A Nanobody on the Helical Face of Protein C10

The target is Protein C10 from Ochrophyta, and the binder is a nanobody of 124 residues. The nanobody covers a face of the target built from helices. Valines, methionines and isoleucines make most of this face greasy, while threonines and glutamines add polar spots and an aspartate sits at one edge. The effects described here were computed from modelled interfaces, as the structures were, and nothing was measured in an experiment.

Target sequence: MAQQPPPMTVDRAKVILKDTITTFTLPENRSRLQAAVDATSALPPDQQPIARMQKLVPLVTEIAGAKLGEYGLPNVMVGVMQLQIVSQQDPIVGEGVRILTSATMGNPVDDATVADYLQRLG
Starting binder sequence: QVQLQESGGGLVQAGGSLRLSCAASEHIPGIKAMGWFRQAPGKEREFVAAILLDDGSTYYADSVKGRFTISRDNAKRTQYLQMSSLKPEDTAVYYCAASFPPWGVYTEEWYYYWGQGTQVTVSS

In the starting model, CDR3 does most of the work. The binder's Trp110 lies against the target's Val57, Val76 and Met77, and its Tyr112 against Met77 and Met81. Trp103 reaches Met53, Val57, Val80, Thr101 and Thr104. Phe100 sits on Met81, Gln84 and Ile85, and its backbone hydrogen-bonds to Gln84. Pro101 meets Val80, and Pro102 meets Thr101 and Met105. Tyr106 packs against Gln54, and its side chain hydrogen-bonds to that residue's backbone. Outside CDR3, Tyr59 in CDR2 covers Ile50 and Met53, and the backbone of Gly30 in CDR1 hydrogen-bonds to Gln84. This design is the first baseline, and each trial is compared with the baseline of its moment.

1. The first trial makes the replacement Y112R in CDR3. The binder bearing Y112R is predicted to underperform the baseline by a wide margin, so the starting design stays. Tyr112 had its ring against the target's Met77 and Met81. The model finds no reliable placement for Arg112, so its new contacts cannot be read. A likely reason is that a charged, non-aromatic side chain is a poor partner for two methionines.

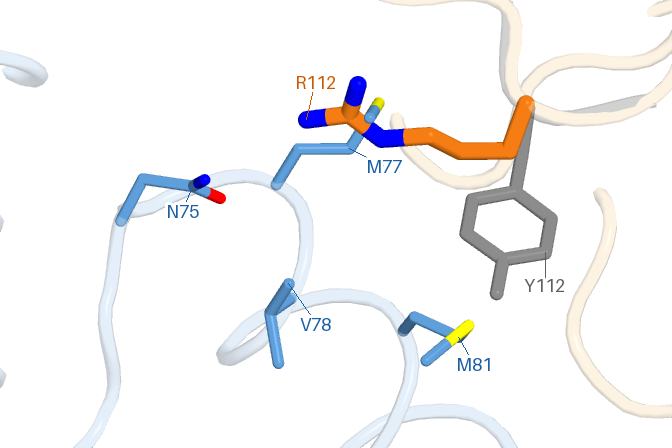
Y112R laid onto the earlier design's pose, with the old side chain in gray, the new one in orange and the target's Asn75, Met77, Val78 and Met81 in blue. Here and below, any dashes link polar atoms that lie close in one sampled model; the text goes by what most predictions agree on, which may be fewer bonds.

2. This trial pairs L52M in CDR2 with P101D in CDR3. Computed scoring of L52M/P101D against the target places it far below the baseline, which is kept. Leu52 had only grazed the target's Met105, and Met52 makes no lasting contact. Pro101 had rested on Val80, whereas Asp101 lightly meets Met77 and Thr104. The whole pose moves: Trp110 gains Thr61 and Tyr112 gains Val78, but Gly30 loses its hydrogen bond to Gln84, Phe100 loses Ile85 and Trp103 loses Thr101. A negative charge beside greasy Val80 may be what disturbs the fit, though the pair does not show how much each replacement contributes.

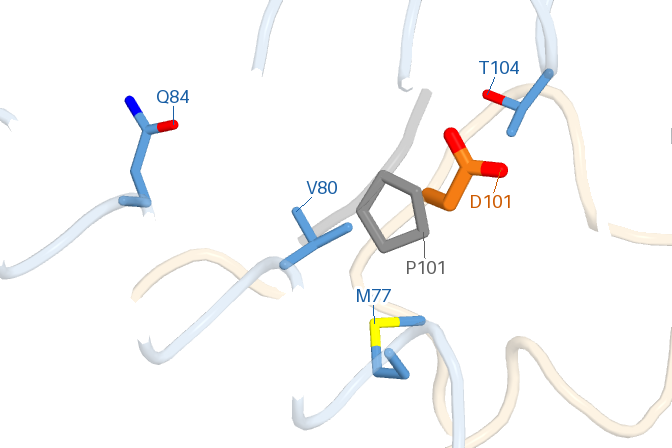
P101D, with the target's Met77, Val80, Gln84 and Thr104.

3. The same two positions change again, now as L52F/P101F. Following L52F/P101F, the target is predicted to be bound far worse than by the baseline, which stays in place. Leu52 had its faint touch on the target's Met105 and Pro101 its packing on Val80. Neither new phenylalanine can be placed with confidence, so the contacts give no direct explanation. One possibility is that a large ring at 101 is hard to fit in the space a proline had filled, but Phe52 could share the blame.

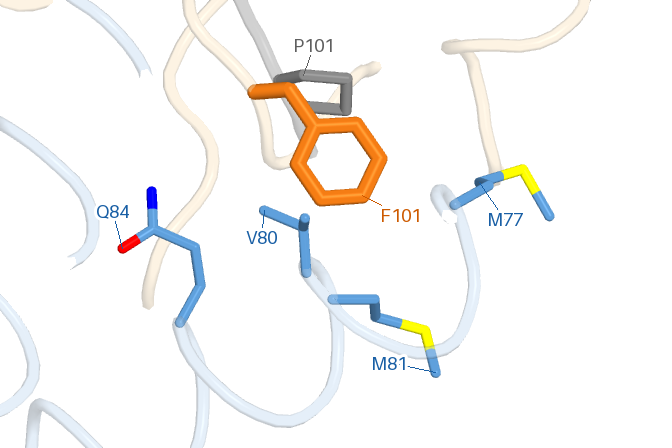
P101F, with the target's Met77, Val80, Met81 and Gln84.

4. Here the replacement is G104A, in the middle of CDR3. For the G104A variant, predicted binding to the target probably improves, and this design becomes the new baseline. Gly104 had merely brushed the target's Met53 and Val57, and Ala104 now packs against Val57. Nearby, Trp103 gains Met105, Tyr106 gains Met53 and Trp110 gains Val80, while Pro102 gives up Met105. The added methyl group probably helps by offering a small greasy surface to a greasy neighbor.

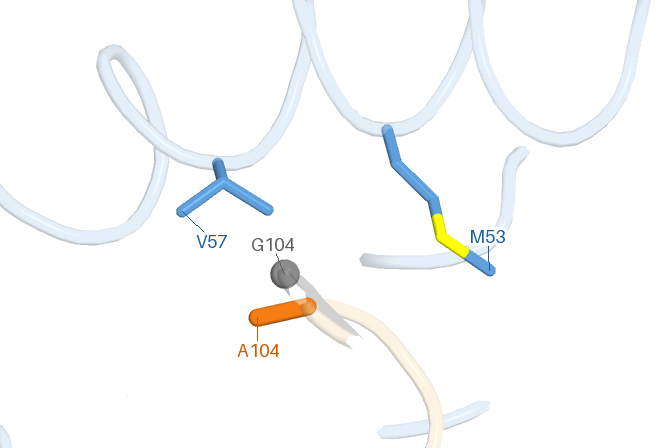
G104A, with the target's Met53 and Val57.

5. The next trial, on the G104A baseline, is W110R in CDR3. W110R — predicted call: far worse; the baseline does not change. Trp110 had been spread over the target's Val57, Val76, Met77 and Val80. Arg110 has no dependable position in the model, so what replaces those contacts is unknown. The surroundings suggest a reason: four greasy residues offer nothing to balance a positive charge.

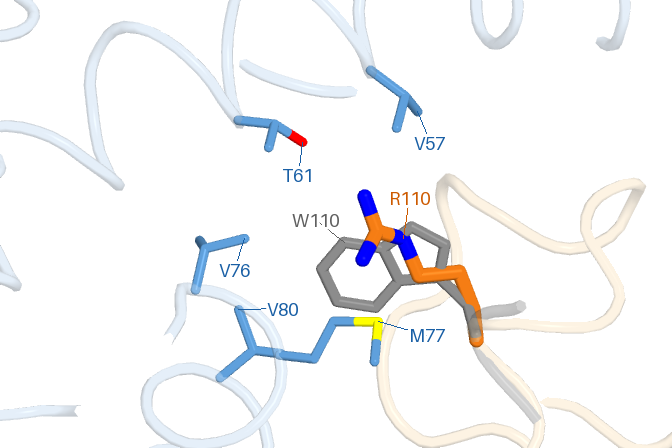
W110R laid onto the earlier design's pose, with the target's Val57, Thr61, Val76, Met77 and Val80.

6. Position 101 returns, this time alone, as P101Q. For the P101Q variant, the predicted binding affinity holds about steady, and the baseline is retained. Pro101 had packed on the target's Val80, and Gln101 keeps no lasting contact. The pose shifts, and contacts are traded. Phe100 loses Met81 and its backbone hydrogen bond to Gln84, and Gly30 loses its own bond to Gln84. In return, Tyr106 hydrogen-bonds to Gln54, while Thr107 and Glu109 pack against Thr61. The gains and losses may roughly cancel, which would suggest that the Val80 contact of residue 101 can be given up.

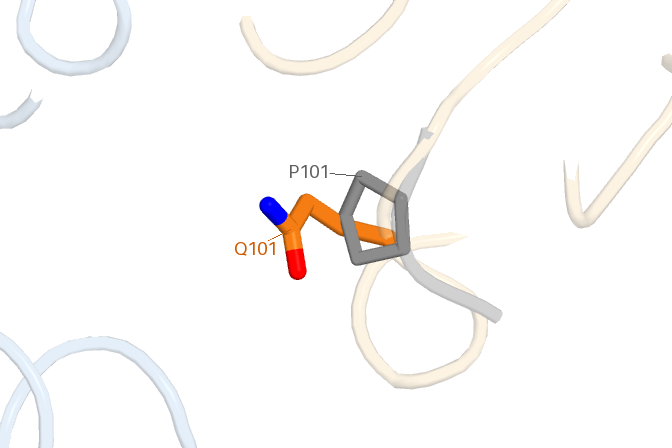
P101Q, with the old binder laid onto the new pose and no target residue close enough to be drawn.

7. This trial joins G30S in CDR1 to F100Y in CDR3. The binder bearing G30S/F100Y is predicted to underperform the baseline, which is carried on. Ser30 keeps the backbone hydrogen bond to the target's Gln84, adds one from its side chain to the backbone of Gln84, and packs on Gln84 and Ile85. Tyr100 still covers Met81 and Ile85 and keeps its backbone bond, but no longer packs on Gln84. The extra contacts at 30 do not bring a better result. Tyrosine's added hydroxyl may sit poorly near Met81 and Ile85, but the pair cannot settle which replacement costs more.

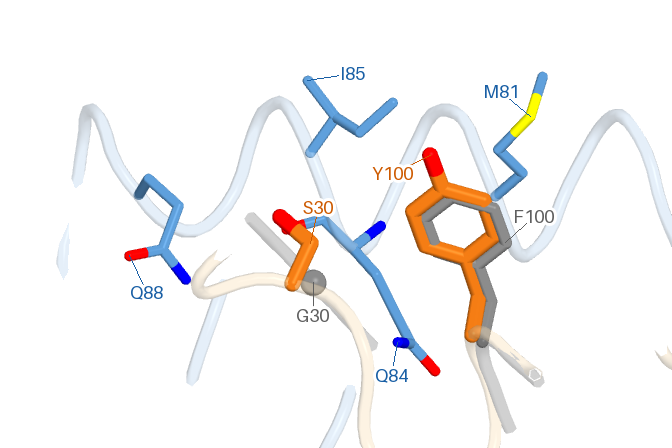
G30S/F100Y, with the target's Met81, Gln84, Ile85 and Gln88.

8. Now position 100 changes alone, as F100M. Computed scoring of F100M against the target places it below the baseline, which remains. Met100 packs on the target's Met81, Gln84 and Ile85 and keeps the backbone hydrogen bond to Gln84, just as Phe100 did. Elsewhere, the side chain of Tyr112 gains a hydrogen bond to the backbone of Met77, and Gly30 loses its bond to Gln84. The contacts at 100 therefore do not explain the drop. Loss of the flat aromatic ring is a plausible cause.

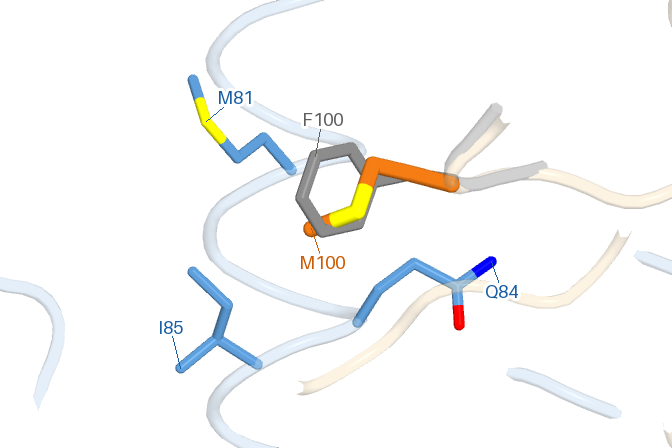
F100M, with the target's Met81, Gln84 and Ile85.

9. Position 30 also gets a trial of its own, G30N. Following G30N, the target is predicted to be bound worse than by the baseline, which is not replaced. Asn30 keeps the backbone hydrogen bond to the target's Gln84 and adds packing on Ile85, but Phe100 loses its own packing on Ile85. A polar side chain taking the place of an aromatic ring beside isoleucine is probably a poor exchange.

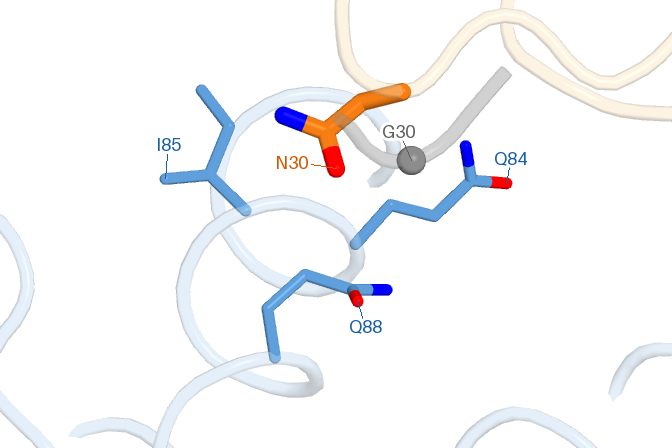
G30N, with the target's Gln84, Ile85 and Gln88.

10. The replacement here is P102G in CDR3. For the P102G variant, predicted binding to the target probably deteriorates, and the baseline holds. Pro102 had packed on the target's Thr101, and Gly102 only skims Met53. Glycine has no side chain to fill the proline's place and makes the loop more flexible, which may account for the loss.

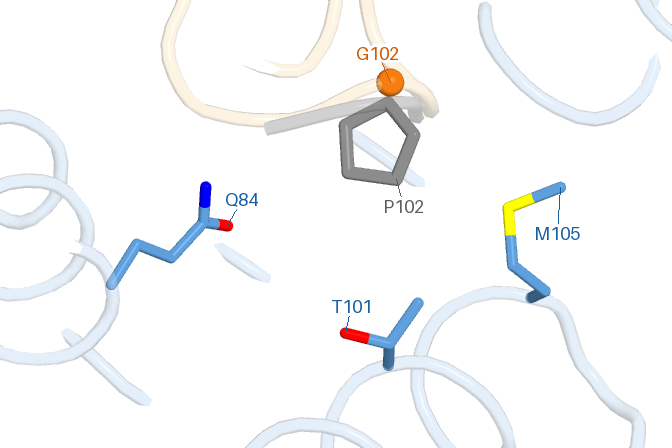
P102G, with the target's Gln84, Thr101 and Met105.

11. Two aromatic residues of CDR3 are exchanged for acids in W103D/Y106E. W103D/Y106E — predicted call: far worse, and the baseline stays. Trp103 had covered the target's Val57, Val80, Thr101, Thr104 and Met105, while Tyr106 had covered Ile50, Met53 and Gln54. The model cannot place either acid reliably. Two negative charges facing a largely greasy surface are a likely reason, but the trial does not separate them.

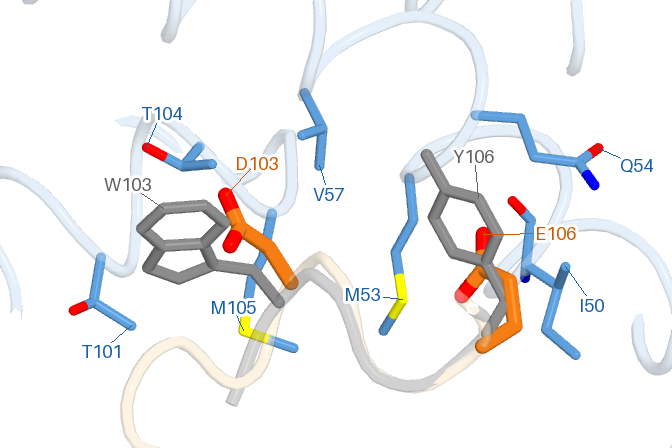
W103D/Y106E laid onto the earlier design's pose, with the target's Ile50, Met53, Gln54, Val57, Thr101, Thr104 and Met105.

12. Tyr106 is then tested alone, with Y106R. For the Y106R variant, the predicted binding affinity declines sharply, so the baseline is unchanged. The tyrosine had packed on the target's Ile50, Met53 and Gln54, and Arg106 has no trustworthy position. This single replacement shows that position 106 is sensitive in its own right. Loss of the ring, with a charge put near Ile50 and Met53, fits the result.

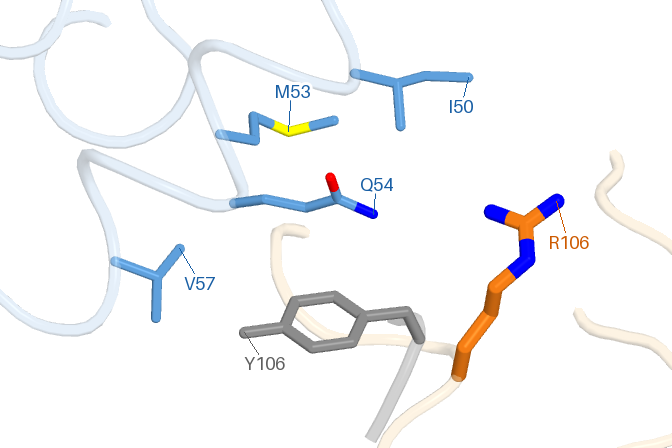
Y106R, with the target's Ile50, Met53, Gln54 and Val57.

13. Position 103 changes alone, from one aromatic to another, in W103F. The binder bearing W103F is predicted to outperform the baseline and takes its place. Trp103 had packed on the target's Val57, Val80, Thr101, Thr104 and Met105. Phe103 keeps Val80 and Thr104 and adds Val60, but leaves the other three. Pro102 picks up Met105 and Tyr106 picks up Val57, while Trp110 drops Val80. A smaller ring, still greasy and aromatic, may simply fit this spot with less strain.

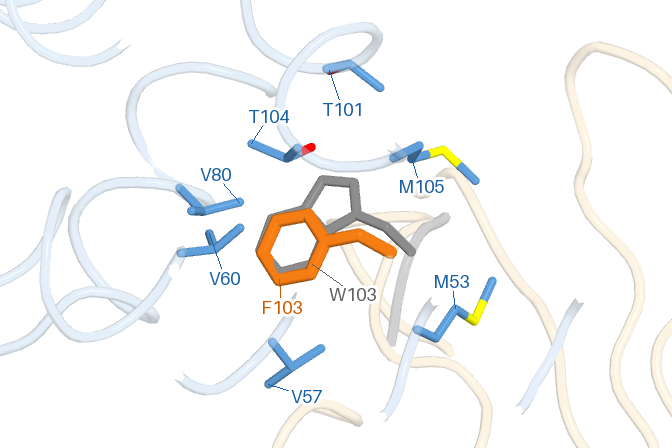
W103F, with the target's Met53, Val57, Val60, Val80, Thr101, Thr104 and Met105.

14. On the baseline with Ala104 and Phe103, the next replacement is Y112M. Computed scoring of Y112M against the target places it far below the baseline, which is kept. Tyr112 had packed on the target's Met81, and the position of Met112 is uncertain. Methionine is greasy and uncharged, so charge cannot be the problem here. The aromatic ring itself seems to matter, which also agrees with the result for Y112R.

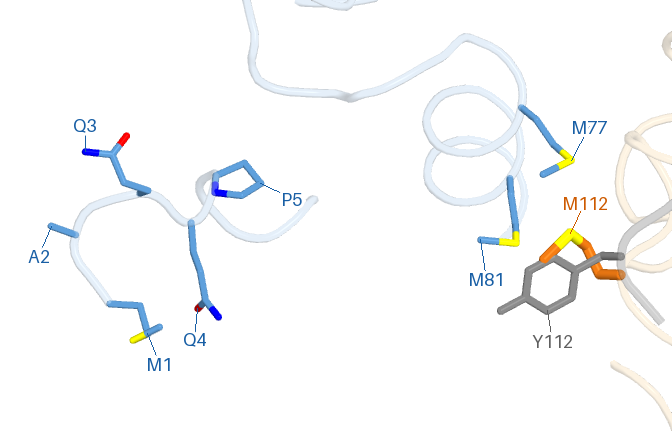
Y112M, with the target's Met1, Ala2, Gln3, Gln4, Pro5, Met77 and Met81.

15. Positions 52 and 101 change together once more, as L52N/P101A. Following L52N/P101A, the target is predicted to be bound better than by the baseline, and this design becomes the new one. Asn52 holds no lasting contact, much as Leu52 had only grazed Met105. Pro101 had packed on the target's Val80, and Ala101 touches it lightly. Around them, Lys32 and Phe100 gain packing on Gln84 and Phe103 gains Met105, while Gly30 loses its hydrogen bond to Gln84 and Pro102 loses Thr101 and Met105. A small residue at 101 may let its neighbors settle better, but the share due to L52N is unknown.

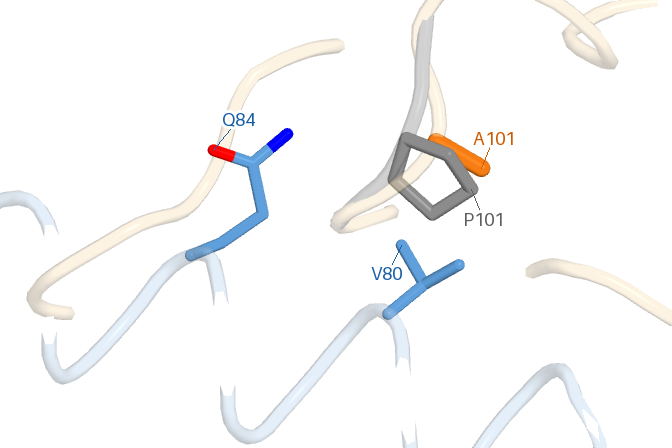
P101A, with the target's Val80 and Gln84.

16. Two tyrosines are replaced in Y59R/Y106A, one in CDR2 and one in CDR3. For the Y59R/Y106A variant, predicted binding to the target probably deteriorates, and by a large amount; the baseline stands. Tyr59 had packed on the target's Pro49, Ile50 and Met53, and Tyr106 on Ile50, Met53, Gln54 and Val57. Arg59 makes only light contact with Pro49, Ile50, Met53 and Met105, and Ala106 only with Met53. Lys65 also loses its salt bridge and hydrogen bond with Asp46, and Phe103 loses Val80. New packing by Phe100 on Val80 and by Pro102 on Val97 and Arg98 does not make up for this. Losing two rings from one greasy area is the likely cause, with the shares unresolved.

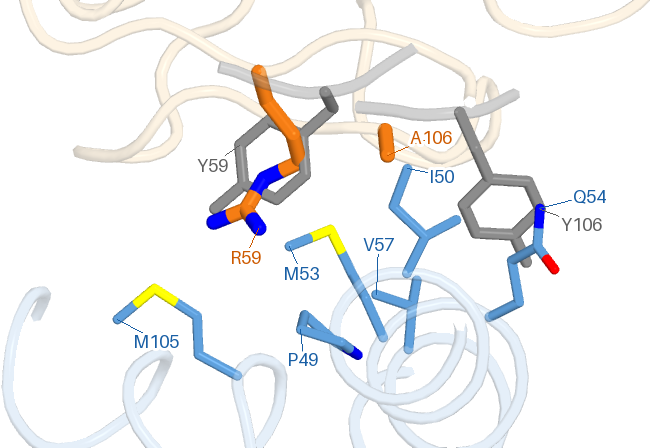
Y59R/Y106A, with the target's Pro49, Ile50, Met53, Gln54, Val57 and Met105.

17. The last trial puts a longer side chain at position 101, with A101M. A101M — predicted call: far worse, and the baseline is kept. Ala101 had touched the target's Val80 lightly, and Met101 packs firmly on Val80 and Thr101. Phe100 gains Val80, Phe103 gains Thr101 and Trp110 gains Val57. At the other end, however, Phe47 loses Ile50, and Tyr59 loses Pro49 and Ile50. The longer side chain may improve its own surroundings at the expense of the CDR2 side. Length alone is not the rule, since glutamine was tolerated here in an earlier baseline.

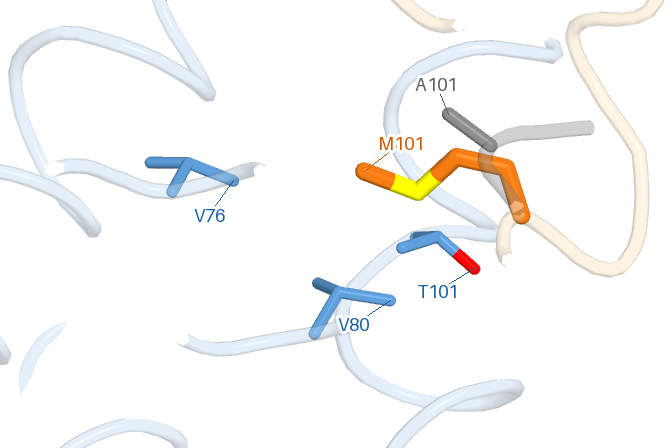
A101M, with the target's Val76, Val80 and Thr101.

The overall best is therefore the design from trial 15, which carries L52N, P101A, W103F and G104A. It is predicted to bind far better than the starting design.

Final binder sequence: QVQLQESGGGLVQAGGSLRLSCAASEHIPGIKAMGWFRQAPGKEREFVAAINLDDGSTYYADSVKGRFTISRDNAKRTQYLQMSSLKPEDTAVYYCAASFAPFAVYTEEWYYYWGQGTQVTVSS

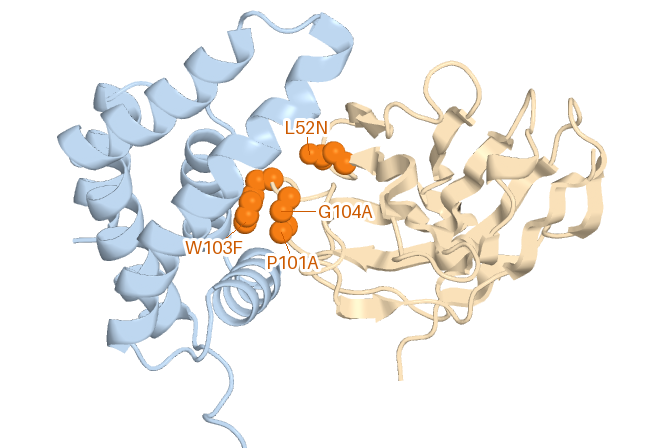
The whole final complex, with the target in pale blue, the binder in pale orange and the side chains that differ from the start as orange spheres.

What does this target want from a binder? The predictions favor aromatic side chains over its greasy helices. Tyrosine is preferred at 112, where both arginine and methionine are far worse. Tyrosine also suits 106, where arginine alone is far worse and the glutamate and alanine pairs agree. Tryptophan at 110 is far better than arginine, the only alternative tried. Phenylalanine is favored over methionine at 100 and over tryptophan at 103. Tyr59 appears useful too, but its only test was in a pair.

Small or compact residues suit the positions between these rings: alanine rather than glycine at 104, proline rather than glycine at 102, and glycine rather than asparagine at 30. At 101, alanine belongs to the best design, though it arrived with L52N; glutamine was neutral, and methionine was far worse. At the edge, Lys65 pairs with the target's Asp46, a sensible match of charges that no trial tested directly.

The predictions advise against charged side chains facing the valines and methionines, and against bulky greasy ones at 101. They also warn against counting contacts: G30N and A101M each add packing at their own position, yet both are predicted to bind worse.